The target is a peptidase M23 domain-containing protein.

Target sequence: MDFNIEANSHVYSPVFGKVVRIAAPYKSDDRFKGLVIEGLGRYEGYQIKLFYVDPHKEIVGRTVKQGETIGTAQDLTIKYPSITNHVHFEITLNGEQIDPSRFLQEEALCKN

Starting nanobody, numbered sequentially along its chain: EVQLVESGGGLVQAGGSLRLSCVASGISSLSIYMAWYRQPPGNERDWVATIFGSETYYADSVKGRFTVSRDNAKNTLYLQMNSLEPEDTATYYCWDDNYDIWGQGTLVTVSS

Structure prediction before any mutation:
């Protein structure tokens, strides 16, 4: 699922979890990367994958709170000049794909 | 067939240094995304360091002491480990993202 966002905008963790590794959207193009977050606490069993995020260098290997900044959106126009800039979001629960839009909508309601 | 073979482990006193090597065979060049992990005795496998293109990332526990690097001419990934501590005792594994493969591991034992 793609979320429109301006390049260099802050990207936030959707869960309380651990940033367990860098994500690579392309095998041969190292200009683009992202993160994998494994959920903790009430998010146990969740895995979040984000592409097109330049991670804060210090965050990799650390636990993050829900809503903590984890990096900045990358500029996709260096590869796709006419693209609307975005972050790619995938989520699984115990290995099964979850609809990211439903997850984020429910979490936004709980934020208040 | 792509294979990763780690070497350079052994017994070392606290404060000492070791350099681990991971030789990749069955490929013409190293993948842009490779990492080192370690498994302490009786514990889960932990992330240590990542190389992604020209960028490097380190777990907090090894920052300033460990350096990941590569020699593309030799298809070899290195982990230089300085100022070793007993808590660094583990089997160290090399990982390659493109093939999702691990080496067999090399044991590092740090005595006090």
């Amino acid at each position: 699922m793609d979320f429109n966002i301006e390049a260099n905008s802050h990207v936030y963790s959707p869960v309380f979890g651990k940033v367990v590794r860098i994500a690579a959207p392309y095998k041969s193009d190292d200009r683009f990367k992202g993160l994998v977050i494994e959920g903790l606490g009430r998010y146990e069993g969740y895995q979040i994958k984000l592409f097109y995020v330049d991670p804060h260098k210090e965050i990799v290997g650390r636990t993050v709170k829900q809503g903590e900044t984890i990096g900045t959106a990358q500029d996709l126009t260096i590869k796709y000049p006419s693209i609307t800039n975005h972050v790619h979001f995938e989520i699984t629960l115990n290995g099964e794909q979850i609809d990211p839009s439903r997850f984020l909508q429910e979490e936004a309601l709980c934020k208040n | 067939e792509v294979q990763l073979v780690e070497s350079g482990g052994g017994l070392v006193q606290a404060g000492g240094s070791l350099r681990l090597s991971c030789v990749a065979s069955g490929i013409s060049s190293l993948s842009i995304y490779m990492a080192w992990y370690r498994q302490p005795p009786g514990n889960e496998r932990d992330w240590v360091a990542t190389i992604f293109g020209s960028e490097t990332y380190y777990a907090d526990s090894v920052k300033g002491r460990f350096t990941v690097s590569r020699d593309n001419a030799k298809n070899t990934l290195y982990l230089q480990m300085n100022s070793l501590e007993p808590e660094d005792t583990a089997t160290y594994y090399c990982w390659d993202d493109n093939y999702d493969i691990w080496g067999q591991g090399t044991l590092v034992t740090v005595s006090s």

All structures and binding outcomes here are computed predictions, and none has been checked by experiment.

The first step makes the mutation I32V in the binder's CDR1, where isoleucine rests against the target loop residues K27, S28 and D30. The predicted grip on the target loosens. The variant has no reliable bound model, though the lost methyl group may have helped fill space against the loop. The starting design remains the reference, the best design so far, on which each step builds.

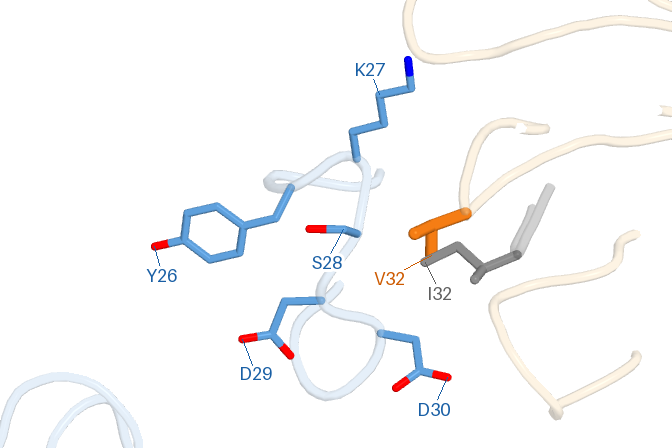
I32V beside target residues Y26 to D30, with the old side chain gray, the new one orange and the target blue. These views use one predicted model apiece and draw its polar contacts as dashes; some don't hold up in repeat predictions, and the text doesn't count them.

G53N adds a side chain to a CDR2 glycine that only grazes target D30. Predicted binding drops, and the mutation is set aside. The binder cannot be placed with confidence, possibly because asparagine needs more room or resists a backbone shape that glycine allows.

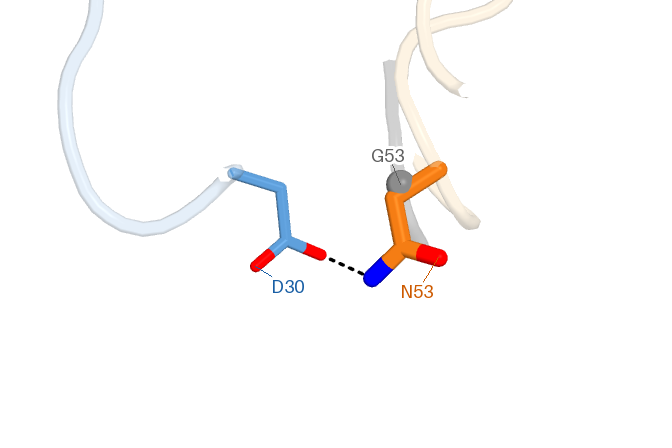
G53N near target D30.

Y33Q replaces a CDR1 tyrosine that hydrogen-bonds to the backbone of target I22 and lies against target I22 and A24. The modelled result is a large improvement in binding, and this variant becomes the reference. Glutamine keeps the hydrogen bond and the packing at I22 but leaves A24. A slimmer, flexible amide may reach this strand's backbone more comfortably than a rigid ring does.

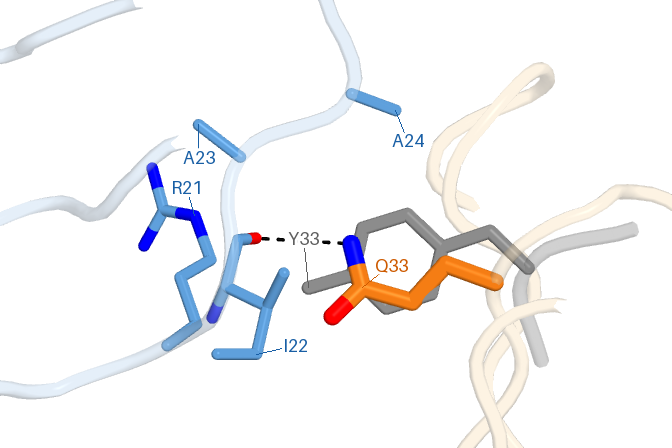
Y33Q with target R21, I22, A23 and A24.

Consider I32F+N98G. Binder I32 now lies along target K27 through D30, while N98 in CDR3 touches target K27. Relative to the reference, predicted affinity is greatly lowered, and the pair is dropped. No dependable complex emerges. The ring could crowd the loop, or glycine could remove support for K27, but the effects cannot be separated.

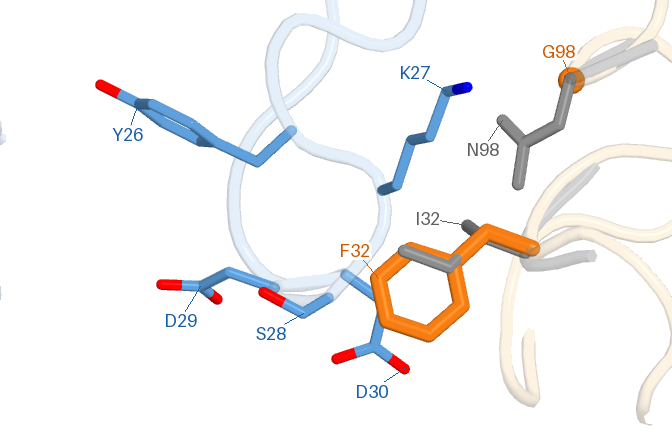
I32F+N98G with target residues Y26 to D30.

F52V shrinks a CDR2 phenylalanine that spans target I22, A24, D30 and K33. Computed recognition of the target is much poorer, so F52 stays. The variant finds no convincing position. Valine is hydrophobic too, but is probably too short to cover the surface beneath the ring.

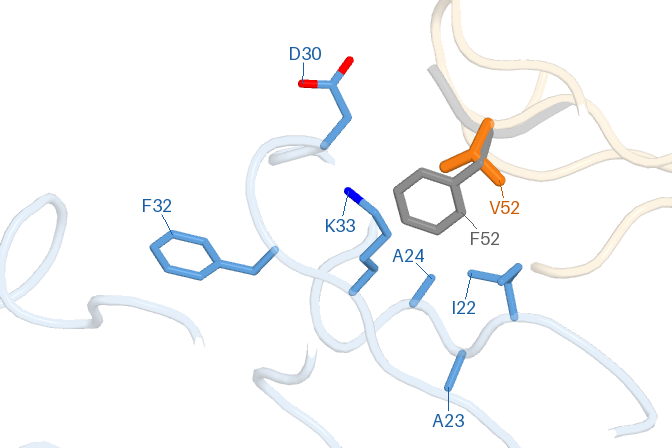
F52V laid onto the earlier design's pose, with target I22, A24, D30, F32 and K33.

I32L moves the branch point of the side chain that contacts target K27 through D30. The modelled grip loosens, and the reference stands. Leucine still meets K27 and D30 but misses S28 and D29. Since the two side chains are the same size, the loop appears sensitive to shape.

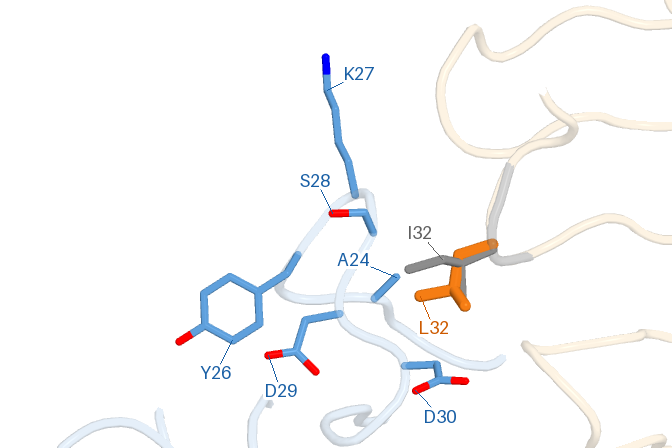
I32L with target A24 and Y26 to D30.

Q33N+N98D shortens the glutamine that bonds to and packs against target I22, and puts a negative charge on the residue touching target K27. Predicted binding drops sharply, and neither mutation is kept. Binder N33 retains the backbone hydrogen bond but loses the packing, binder T50 now touches I22, and binder D98 still meets K27. Glutamine's extra methylene may matter, although this step alone cannot divide the loss between the mutations.

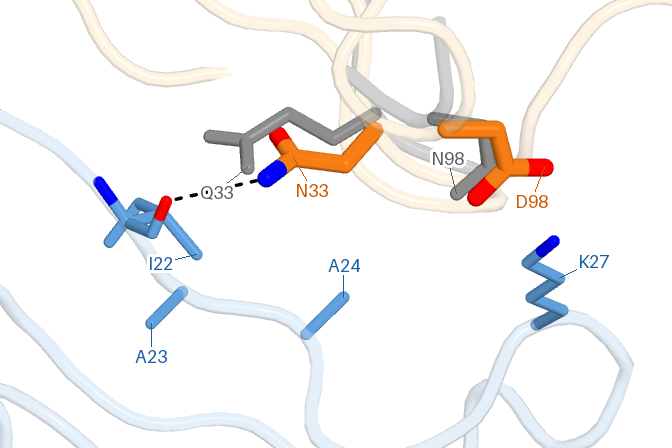
Q33N+N98D with target I22, A23, A24 and K27.

G53A adds just a methyl group where glycine brushes target D30. The expected result is a loss of binding, so glycine stays. Alanine presses more fully against D30, which shows that added contact need not help. The position may be cramped, or may depend on glycine's backbone freedom.

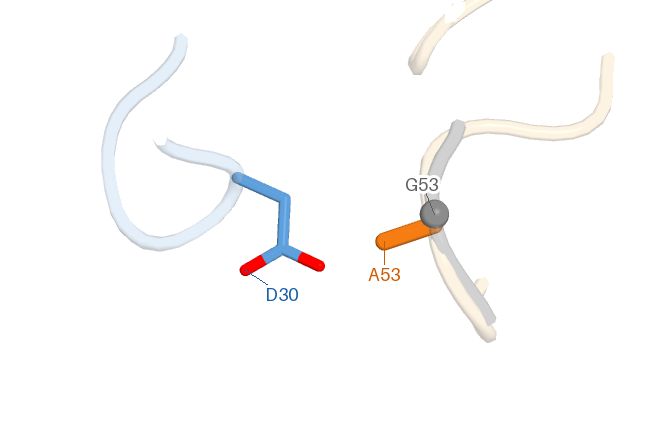
G53A beside target D30.

Consider I32N+G53S, which places polar groups at the isoleucine lining target K27 through D30 and at the glycine skimming D30. Computed affinity falls far below that of the reference, and the pair is discarded. Binder N32 hydrogen-bonds to the K27 backbone, binder S53 hydrogen-bonds to D30, and both touch D30. However, position 32 covers less of the loop, and binder T56 and Y57 lose their backbone hydrogen bond and packing, respectively, with target K57. The new bonds apparently cannot repay these losses and the cost of stripping water from polar groups.

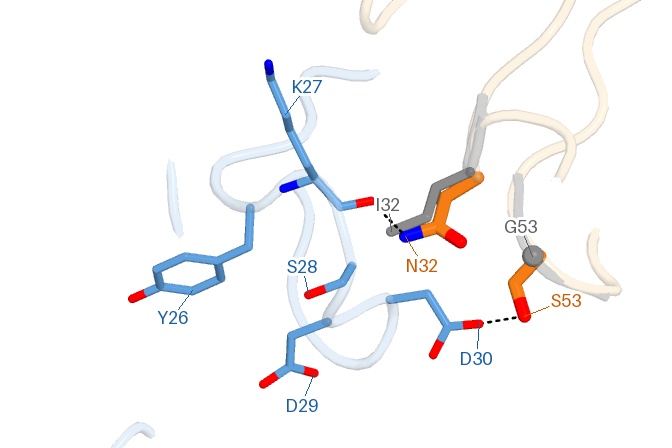
I32N+G53S with target residues Y26 to D30.

N98D now appears alone, turning the amide against target K27 into a carboxylate. Predicted recognition is poorer, and N98 is retained. Aspartate touches the lysine without forming a salt bridge, so its charge may go uncompensated. The loss is smaller than with Q33N+N98D, suggesting that Q33N carries a cost of its own in that pair.

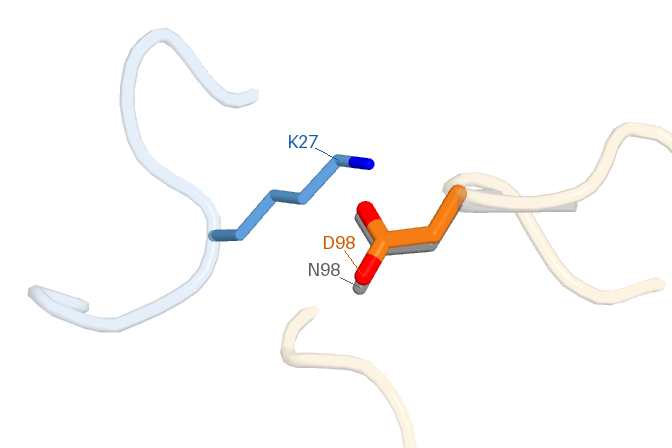
N98D beside target K27.

I32V+E55D shortens both the isoleucine along target K27 through D30 and a CDR2 glutamate that forms a salt bridge with target K33. The predicted grip tightens, and both mutations join Y33Q in the reference. Binder V32 touches S28 and D30, D55 keeps the salt bridge, and binder N98 gains a hydrogen bond to the K27 backbone. Because I32V alone is unfavorable in the starting design, the shorter acid may supply the benefit. That earlier variant lacks Y33Q, however, so the credit remains with the pair.

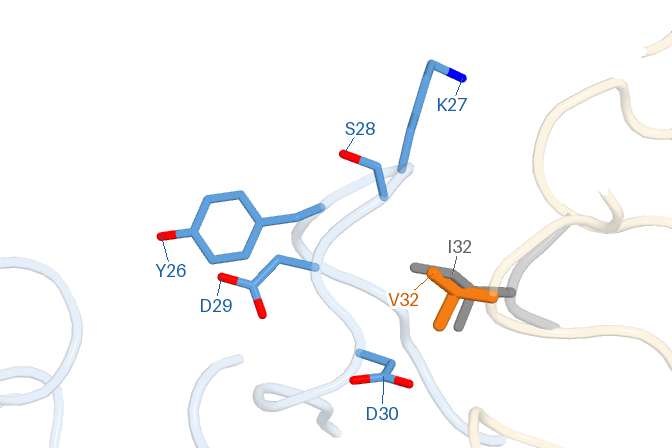
The I32V mutation of this pair, with target residues Y26 to D30.

G53K puts a long, positive side chain on the glycine at the edge of target D30. Modelled binding drops steeply, and the reference is unchanged. There is no trustworthy complex in which to look for a salt bridge. As asparagine and alanine also fare worse than glycine, space or backbone geometry probably outweighs any charge attraction.

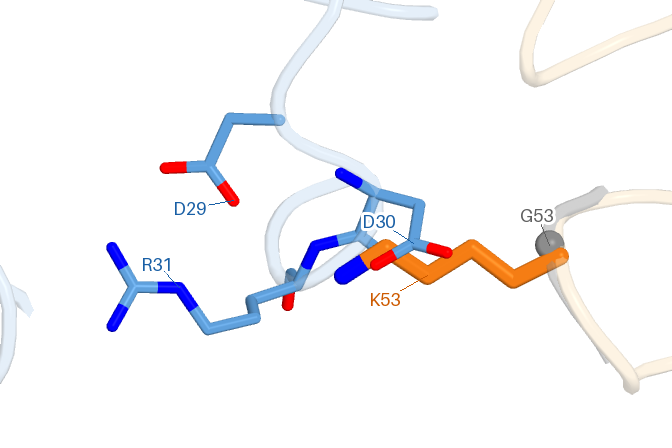
G53K laid onto the earlier design's pose, with target D29, D30 and R31.

Q33I+Y57S replaces the glutamine bonded to the target I22 backbone and a CDR2 tyrosine lying across target I22, P55, K57 and V60. The predicted result is a large loss of binding, and neither mutation is adopted. The binder's placement becomes uncertain. Isoleucine's side chain cannot hydrogen-bond and serine cannot cover a ring's area, so either could be responsible.

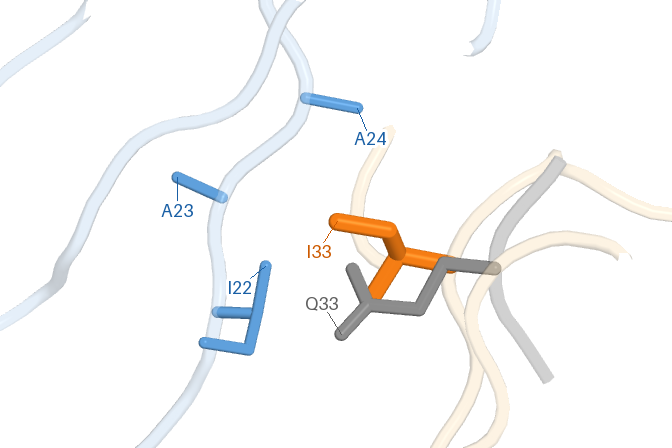
The Q33I mutation of this pair, with target I22, A23 and A24.

Consider V32F+T56K. Binder V32 touches target S28 and D30, and T56 in CDR2 makes a backbone hydrogen bond to target K57. Expected affinity is greatly lowered, and the reference holds. No bound arrangement is well supported. Phenylalanine may again be too bulky at position 32, and the new lysine may repel K57, but neither mutation is tested alone.

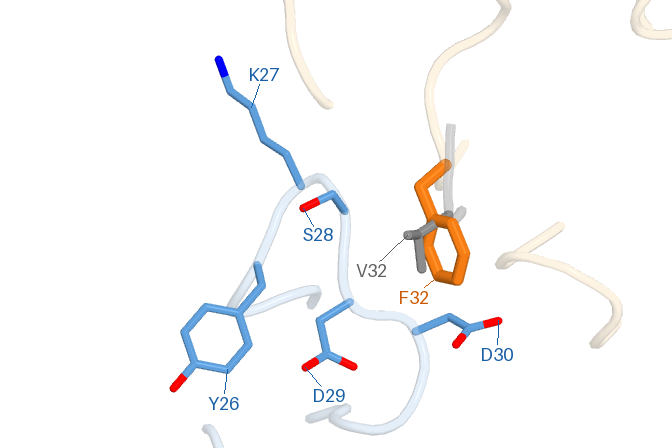
The V32F mutation of this pair, with target residues Y26 to D30.

Y57I exchanges the ring on target I22, P55, K57 and V60 for a branched aliphatic group. Modelled recognition is much poorer, so tyrosine stays. Isoleucine reaches only I22 and V60. Elsewhere, binder W47 leaves target G61 and binder F52 leaves target F32. An unfavorable approach of binder K63 to target R62 also disappears, but that relief seems too small to offset the lost packing.

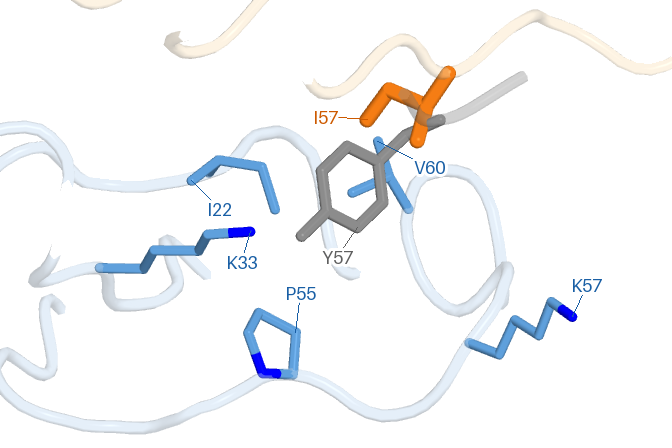
Y57I with target I22, K33, P55, K57 and V60.

T56V+Y57W enlarges that same ring and removes the hydroxyl from the threonine whose backbone bonds to target K57. The computed grip loosens greatly, and the pair is rejected. Binder V56 makes no lasting target contact, while W57 touches target I22, K33, P55 and V60 but not K57. Binder K63 gains contact with target E58, and binder W47 loses target G61. Valine could in principle make the same backbone bond, so its loss suggests that one or both mutations displace this stretch of CDR2.

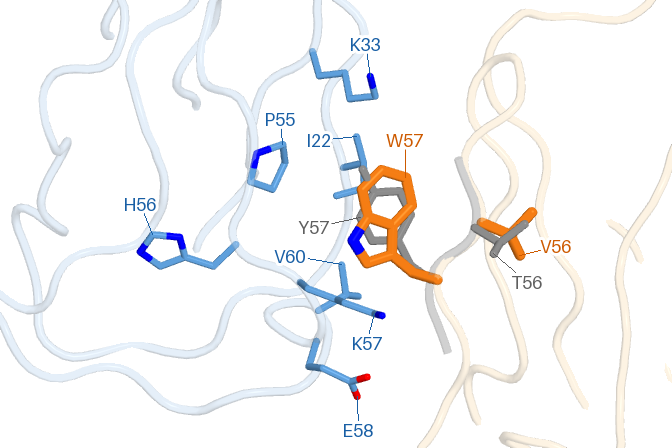
T56V+Y57W with target I22, K33, P55 to E58 and V60.

L30P changes a CDR1 leucine that has no persistent contact with the target. Predicted binding rises, and the mutation enters the reference. Proline makes no steady contact either, but binder V32 now reaches target K27, and binder D55 adds packing to its salt bridge with target K33. Proline restricts the backbone and may hold CDR1 in a shape that seats the contacting residues better.

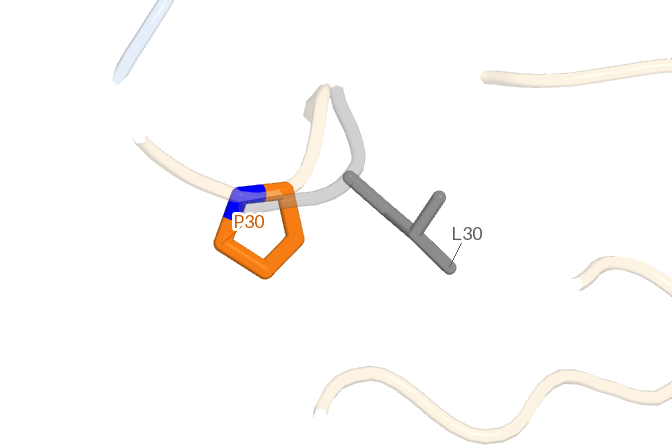
L30P, with no target residue close enough to be drawn.

V32D+N98Y alters the valine against target K27, S28 and D30, along with the asparagine that touches and hydrogen-bonds to K27. The modelled result is a large loss of binding, and both mutations are left behind. The variant has no credible docked position. Aspartate may be repelled by target D29 and D30, and tyrosine may not fit where the small amide bonds, but their shares are unknown.

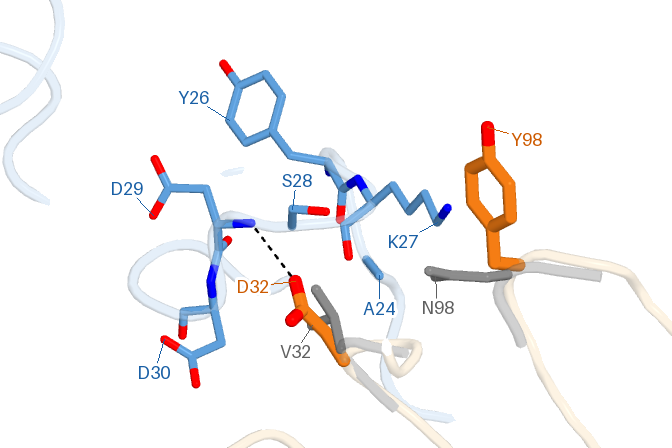
V32D+N98Y with target A24 and Y26 to D30.

Consider Y57E, at the tyrosine that now rests on target I22, K57 and V60. Predicted affinity is greatly lowered, and the reference is kept. The binder shifts, and glutamate merely brushes target E58 instead of pairing with K57. Binder T56 loses its bond to K57, and binder W47 and D55 lose their packing against target G61 and K33, respectively. As with isoleucine, losing the ring's broad surface is the likely cause, perhaps compounded by a charge near hydrophobic residues.

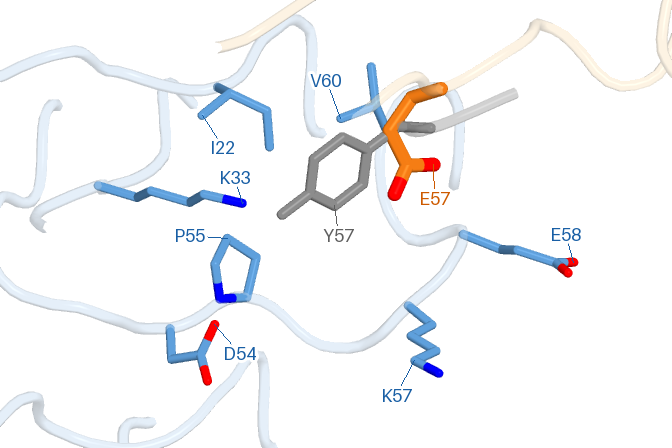
Y57E with target I22, K33, D54, P55, K57, E58 and V60.

The best design overall is L30P+I32V+Y33Q+E55D. It has a confidently modelled interface and is predicted to bind far better than the starting nanobody.

Final sequence: EVQLVESGGGLVQAGGSLRLSCVASGISSPSVQMAWYRQPPGNERDWVATIFGSDTYYADSVKGRFTVSRDNAKNTLYLQMNSLEPEDTATYYCWDDNYDIWGQGTLVTVSS

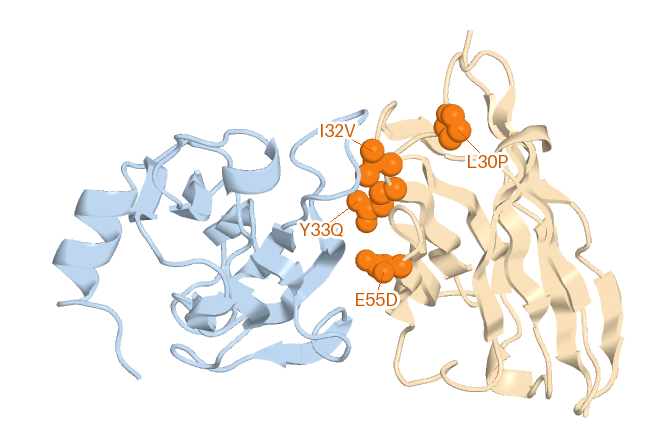
The whole final complex, with the target pale blue, the binder pale orange and the side chains that differ from the start as orange spheres.

The predictions favor a binder that surrounds target I22 with the aromatic rings of F52 and Y57 and with Q33, whose side chain both packs there and bonds to the backbone. Against the target loop from K27 to D30, they favor a compact, beta-branched hydrophobic residue at binder position 32, a neutral asparagine at 98 and glycine at 53. An acid at binder position 55 pairs with target K33, with aspartate favored in combination with V32, and proline at binder position 30 appears to help indirectly.

The final model also has the backbone of binder T56 bonded to target K57. In the framework, W47 lies on target V60 and G61, while D60 and K63 form salt bridges with target R62 and E58, respectively, although no step tests these framework positions.

The predictions disfavor adding a side chain at binder position 53, trading the rings at 52 or 57 for smaller groups, and placing an acid at 57 or 98. Aromatic or polar residues at 32, asparagine or isoleucine at 33 and tryptophan at 57 also look unpromising, though they appear only in paired mutations. On this surface, preserving a close fit is predicted to count for more than adding a hydrogen bond or placing a charge near its opposite.